# Substitutions in a minibinder against a Sphingomonadaceae thioesterase domain

The target is a thioesterase domain-containing protein from Sphingomonadaceae.

Target sequence: MQNVKARVADIPAGFHRLDRLDEVMGGFDPVYIRQEDGGYIALGFHIARQHCNPRGNCHGGTWATMADVVMGMNVGFVTGQSGPTVSMSIDFLGAATEGQWVEGRAEILRWTPNLAFAQCRFIADGETALRANAVFRRKFPPYRDYESLLARPAELAG

Its site takes in the loop from His16 to Asp22, strand residues around Ile33, a helix bearing Phe77, and the C-terminal stretch from Phe140 to Arg152. The binder began as a 63-residue, four-helix design.

Starting sequence: SMKELAKELAKEMNVFDAMFAVQRLKNRGSPASREIAEDLIEAFAESVGSQEMYDFLQQLLNN

Folding the sequences together gives this model.
Amino acid sequence: MQNVKARVADIPAGFHRLDRLDEVMGGFDPVYIRQEDGGYIALGFHIARQHCNPRGNCHGGTWATMADVVMGMNVGFVTGQSGPTVSMSIDFLGAATEGQWVEGRAEILRWTPNLAFAQCRFIADGETALRANAVFRRKFPPYRDYESLLARPAELAG
Amino acid sequence: SMKELAKELAKEMNVFDAMFAVQRLKNRGSPASREIAEDLIEAFAESVGSQEMYDFLQQLLNN
Repeated sequence: MQNVKARVADIPAGFHRLDRLDEVMGGFDPVYIRQEDGGYIALGFHIARQHCNPRGNCHGGTWATMADVVMGMNVGFVTGQSGPTVSMSIDFLGAATEGQWVEGRAEILRWTPNLAFAQCRFIADGETALRANAVFRRKFPPYRDYESLLARPAELAG
Repeated sequence: SMKELAKELAKEMNVFDAMFAVQRLKNRGSPASREIAEDLIEAFAESVGSQEMYDFLQQLLNN
């Protein structure tokens, strides 16, 4: 019964809990996002037991998944297209532990028609816990079901 | 109707699908695209039962 209220982290203003995550990210629920300047979207999560190794530190696999997501989704929002990860390099700079709130932010450094180059950092309690960089392919627009249905108003306007 | 179509689409979307769709419709910038985005936001948020998703997608559309 003791320590029930220890390590309760606040969710900073403007973060929204995501619902209906894809299957991979669903394993890390709850996950939060906040719209930021420049069209970027920050990713946040509260480190819980399911994120950690047996010693209570955020697992490298959790970090890798979160880094991939924060960079990949921002490739889509900033450049207009997203796609599969080509490569990712991660530096695990500091331990973050159960109870900490973590915020991840990406920067899209450059893109071409086919590739995007991104980096990110995850901050826990003012300290950088992880930095990463990655290359993503930029695919053509999503598969036709969504694009065709969403494009109908443009045809009507023509 | 467009509202019926939005409801059908929303059932098959995960949250990232919805976010990307809203962003693309915002970037088109037409009144018609905005109406579709509003219908899609309402349909998706209703399908997941989430005011937070409604609020976020509206913020995404309007910023």

All structures and binding effects here were computed, and none was measured. Each mutant was made from, and compared with, the best design so far, called the reference.

## L9F and Q59Y

Relative to the reference, L9F with Q59Y greatly weakened the predicted association. Leu9, in binder helix 1, had rested against target Leu149, while Gln59 in helix 4 only grazed target His16 and Gln35. The mutant could not be placed reliably, so crowding by either new ring is only a guess.

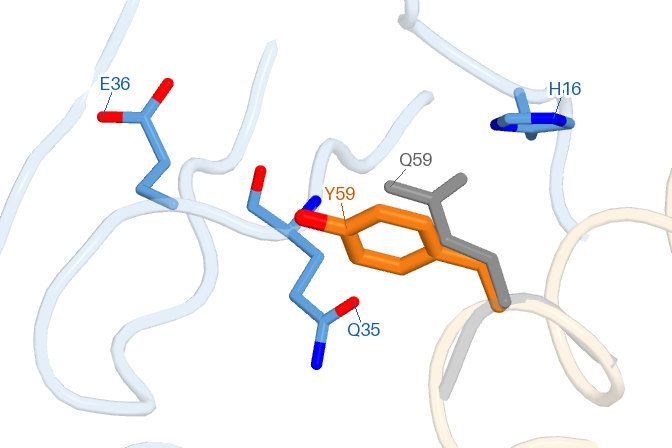
Q59Y overlaid on the reference pose near target His16, Gln35 and Glu36, with the old side chain gray, the new one orange and target residues blue. Dashes in these pictures mark polar contacts in a single prediction; the text goes by what most predictions agree on, which may be fewer bonds.

## K11E and E52L

With K11E and E52L, predicted affinity worsened. Binder position 11 remained marginal to target Arg20. In helix 4, Leu52 still met target His16 but lost the hydrogen bond Glu52 had made to the Arg17 backbone, which a hydrocarbon side chain cannot supply. That loss may have contributed, although binder Met53 also left target Asp19.

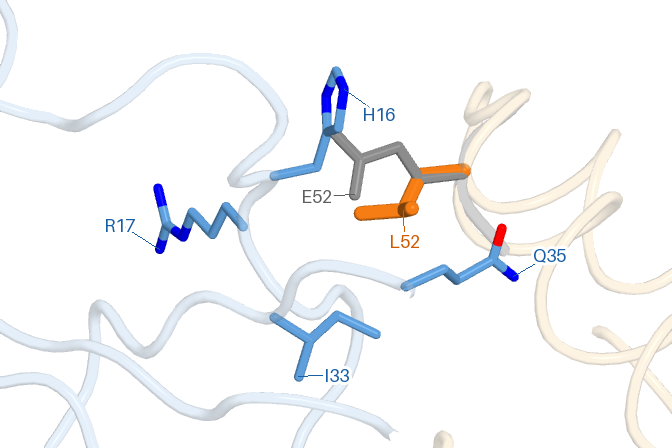
E52L beside target His16 and Arg17, with the old binder overlaid on the new pose.

## F56H and L60I

The F56H and L60I mutant was strongly affinity-reducing in the model and had no dependable pose. In binder helix 4, Phe56 had lain against target His16 and Ile33, with Leu60 just brushing Gln35. The smaller, more polar histidine may cover Ile33 poorly, but its effect was not isolated.

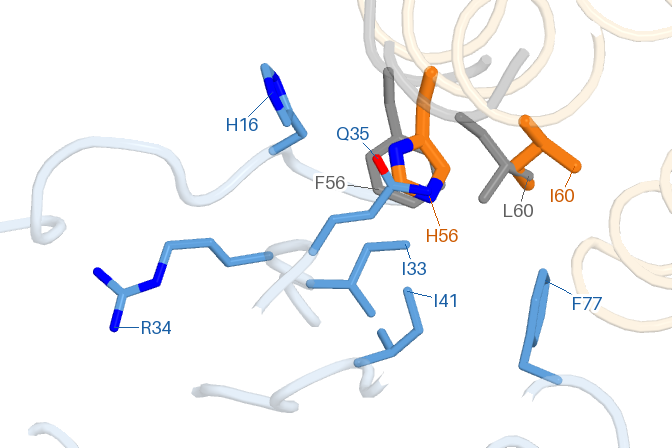
F56H and L60I with target His16, Ile33, Gln35 and Phe77.

## L9I and L40Q

On this prediction, L9I with L40Q would make binding much weaker. No convincing complex emerged. Isoleucine changed the shape of the side chain facing target Leu149. Leu40, in binder helix 3, had no persistent target contact, so any harm from a polar glutamine there may have come through the binder's own packing.

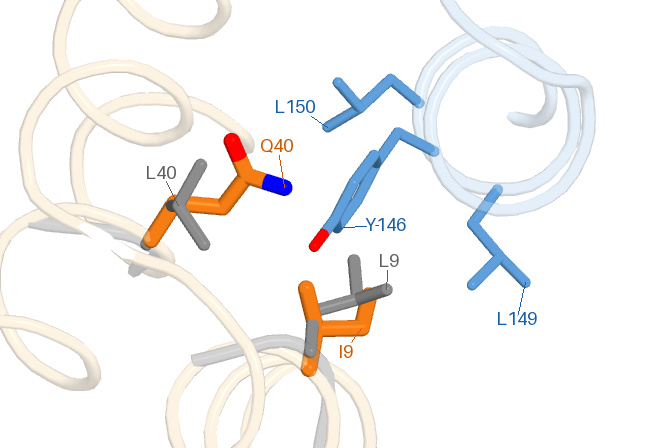
L9I and L40Q overlaid on the reference pose near target Tyr146, Leu149 and Leu150.

## R24Y and F56A

R24Y with F56A sharply weakened the modelled association, leaving the pose uncertain. Arg24, in binder helix 2, had formed a salt bridge with target Glu147, which neutral tyrosine cannot do. Alanine removed the ring that had met target His16 and Ile33. Either loss could explain the result.

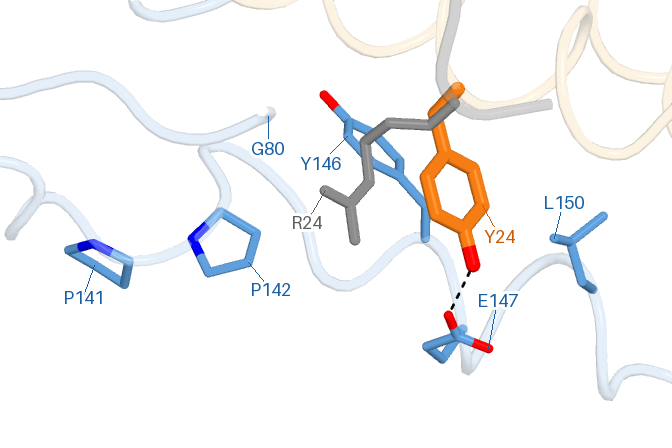
R24Y near target Tyr146, Glu147 and Leu150.

## M19R and L40I

For M19R with L40I, computed affinity fell, and no reliable pose was found. Met19, in binder helix 2, had contacted target Ile33 and Phe77, a hydrophobic patch that probably accommodates a charge badly. The accompanying change was conservative and lay at a position without stable target contacts, though it may still have mattered.

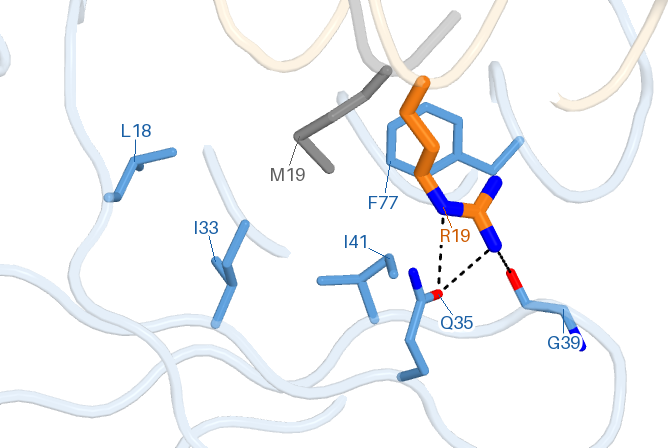
M19R among target Leu18, Ile33, Ile41 and Phe77.

## L5D and F56Y

The L5D and F56Y pair was predicted to reduce affinity, again without a trustworthy pose. Aspartate put a charge where binder Leu5 had met target Leu149, and tyrosine added a hydroxyl to the ring beside target His16 and Ile33. Both made a nonpolar contact more polar, a plausible cost.

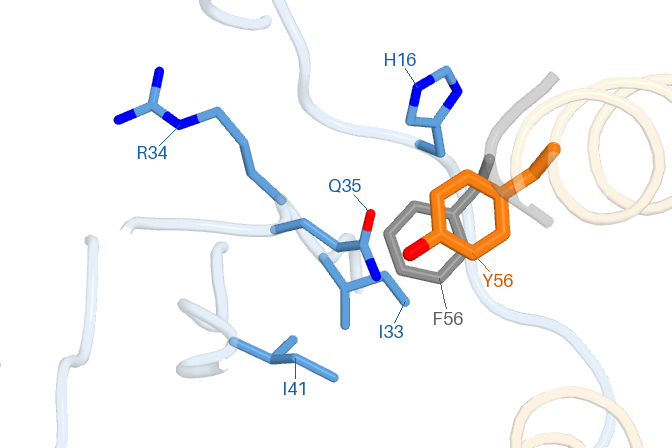
F56Y beside target His16, Ile33 and Gln35.

## D55Q and N63S

D55Q with N63S would leave binding about the same, on this prediction. Binder position 55 stayed at the fringe of target His16, and the terminal Ser63 hydrogen-bonded to target Gln35 as Asn63 had. Polar replacements apparently served equally well here. The starting design remained the reference.

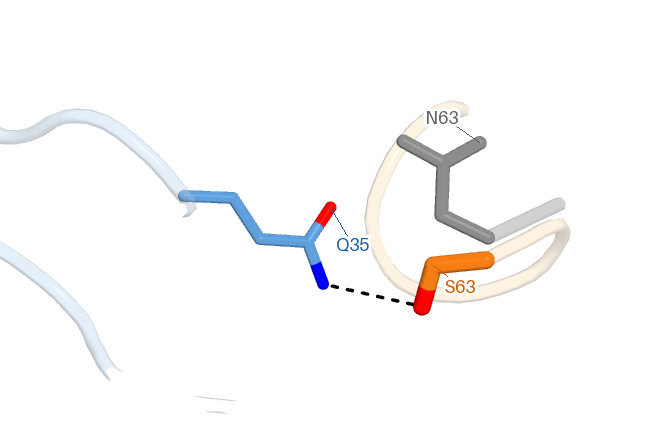
N63S beside target Gln35.

## S33N and E52D

Relative to the reference, S33N with E52D strengthened the predicted association, and both were carried forward. The shorter Asp52 preserved the contact with target His16 and the Arg17 backbone hydrogen bond that leucine had lost. Neither serine nor asparagine at position 33, in binder helix 3, held the target steadily in this comparison. Elsewhere, binder Ile36 gained target Leu150 and binder Phe56 gained target Ile41, but other contacts were lost, so the source of the improvement is unclear.

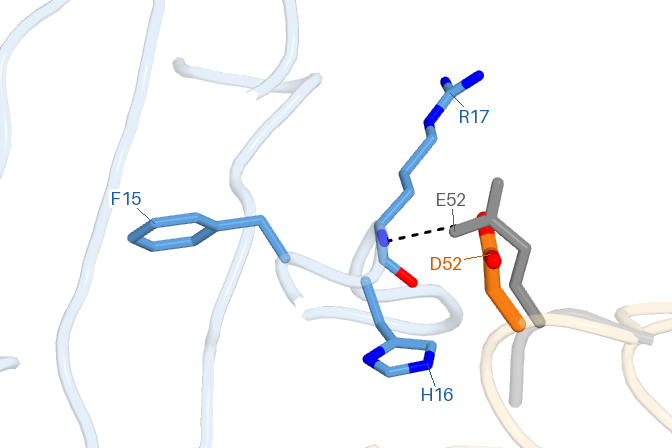
E52D with target Phe15, His16 and Arg17.

## Q23H, P31E and I36A

With Q23H, P31E and I36A, modelled affinity improved, and this mutant became the reference. In binder helix 2, His23 kept glutamine's packing and backbone hydrogen bond with target Phe77, now offering a ring to that aromatic residue. In helix 3, position 31 stayed clear of the target and Ala36 still reached target Leu150. Binder Leu25 and Arg28 gained contact with target Ala151. Replacing proline and trimming isoleucine may have let the helices settle closer, but no substitution can be credited alone.

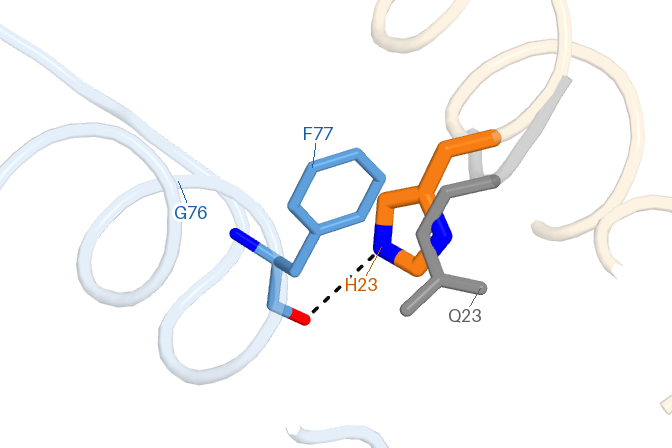
Q23H beside target Gly76 and Phe77.

## M13L, V48E and N63S

The M13L, V48E and N63S mutant was strongly affinity-reducing in the prediction. Binder Leu13 still met target Tyr146, and Ser63 still bonded to target Gln35. In helix 3, Glu48 exchanged valine's packing against target Asp19 and Arg20 for a salt bridge to Arg20. Meanwhile, binder Val15 and Ser47 lost their backbone hydrogen bonds with that arginine. I suspect the new charge pair disturbed a more valuable arrangement around the target loop.

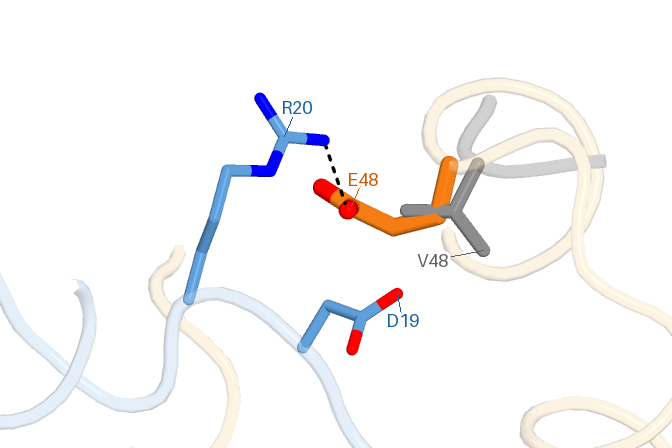
V48E with target Asp19 and Arg20.

## A21T

On this prediction, A21T would make binding stronger, and it was retained. Ala21, in binder helix 2, had scarcely reached target Tyr146 and Glu147, whereas threonine packed against Tyr146. This substitution came alone, so the gain belongs to it, probably because the slightly larger side chain filled a gap beside the ring.

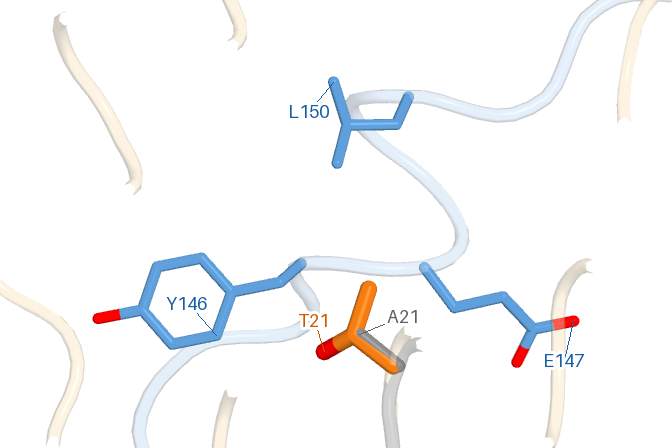
A21T near target Tyr146, Glu147 and Leu150.

## E12Q and N33P

E12Q with N33P greatly weakened the computed association. In the current reference, Glu12 of binder helix 1 formed a salt bridge with target Arg144 and both bonded to and lay against Tyr146. Neutral glutamine kept only a hydrogen bond to Arg144. Binder Asn33 by now hydrogen-bonded to the target Arg152 backbone, a contact proline lost, and binder Leu25 and Arg28 left target Ala151. Both the lost charge and a proline within helix 3 are plausible causes.

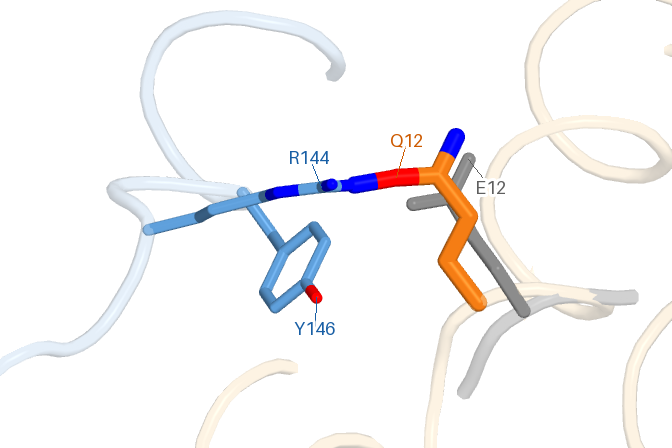
E12Q with target Arg144 and Tyr146.

## E12L and M13F

With E12L and M13F, predicted affinity dropped steeply and the binder's placement became uncertain. Leucine could not reproduce Glu12's polar interactions with target Arg144 and Tyr146. Phenylalanine also put a rigid ring where flexible Met13, in the binder's first loop, had fitted against Tyr146.

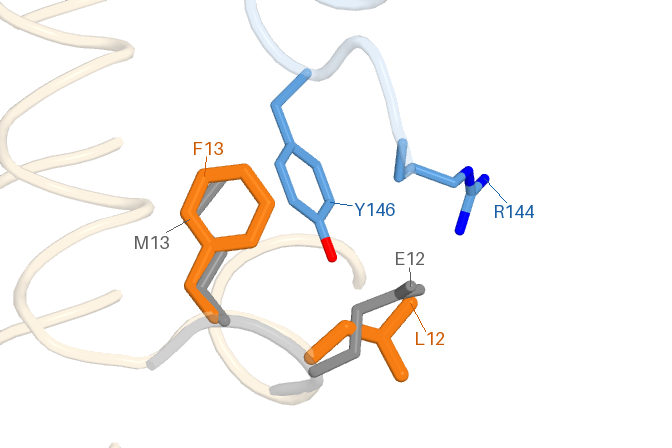
E12L and M13F overlaid on the reference pose by target Arg144 and Tyr146.

## K11D and N14Y

The K11D and N14Y mutant was affinity-enhancing in the model and became the reference. Binder Asn14, in the first loop, had touched only target Asp22. Tyrosine spread across target Leu21, Asp22 and Glu23 and hydrogen-bonded to Glu23. Binder Asp11 gained a backbone hydrogen bond with target Arg20, which lysine had only skimmed. The broader coverage and the removal of a positive charge near arginine may both have helped, though the earlier K11E mutant shows that an acid there guaranteed nothing.

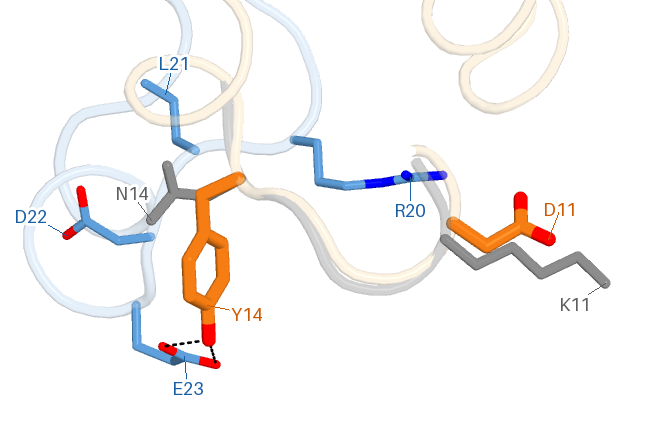
N14Y and K11D along target Arg20, Leu21, Asp22 and Glu23.

## E12M and R24M

On this prediction, E12M with R24M would make binding much weaker, and no credible pose remained. The methionines removed the charges pairing binder Glu12 with target Arg144 and binder Arg24 with target Glu147. Long nonpolar side chains apparently could not compensate.

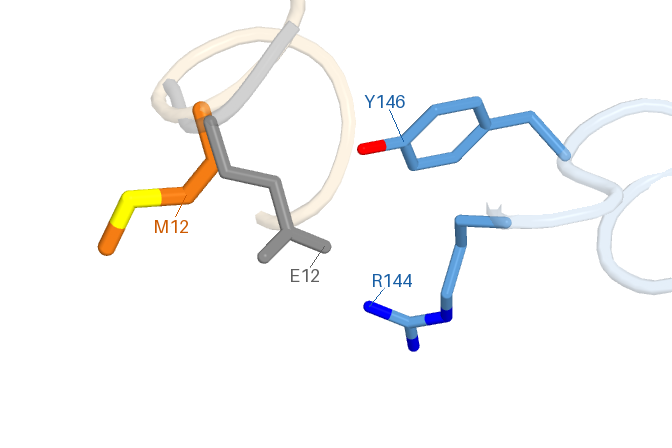
E12M overlaid on the reference pose beside target Arg144 and Tyr146.

## The resulting design

The best design carried K11D, N14Y, A21T, Q23H, P31E, S33N, I36A and E52D. It was predicted to bind far better than the start, with a confidently modelled interface.

Final sequence: SMKELAKELADEMYVFDAMFTVHRLKNRGSEANREAAEDLIEAFAESVGSQDMYDFLQQLLNN

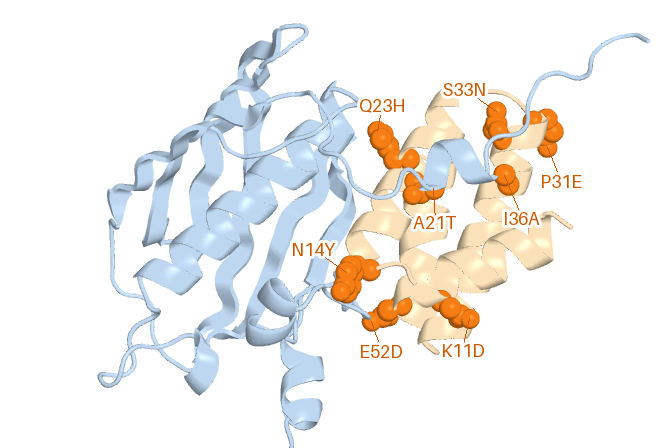
The whole final complex, with the target pale blue, the binder pale orange and the changed side chains as orange spheres.

## What this target wants

The predictions favor a hydrophobic center with matched polar groups around it. Binder Leu5 and Leu9 met the target helix around Leu150, while Val15, Phe16, Met19, Phe20 and Phe56 covered a surface including target Leu18, Ile33 and Met73. Threonine at binder position 21 suited target Tyr146, the only gain traced to a single substitution.

Among the polar contacts, the models favor binder Glu12 opposite target Arg144, binder Arg24 opposite target Glu147, and an acidic side chain at position 52 by the target Arg17 backbone. Binder Asp11, Tyr14, Val15, Ser47 and Val48 held the target loop around Arg20, partly through backbone hydrogen bonds, and binder His23 met target Phe77.

The predictions argue against neutralizing binder positions 12 or 24, placing charges at 5, 19 or 48, putting proline at 33, or replacing Leu9 or Phe56. Each of those changes came with another, so these cautions remain inferences.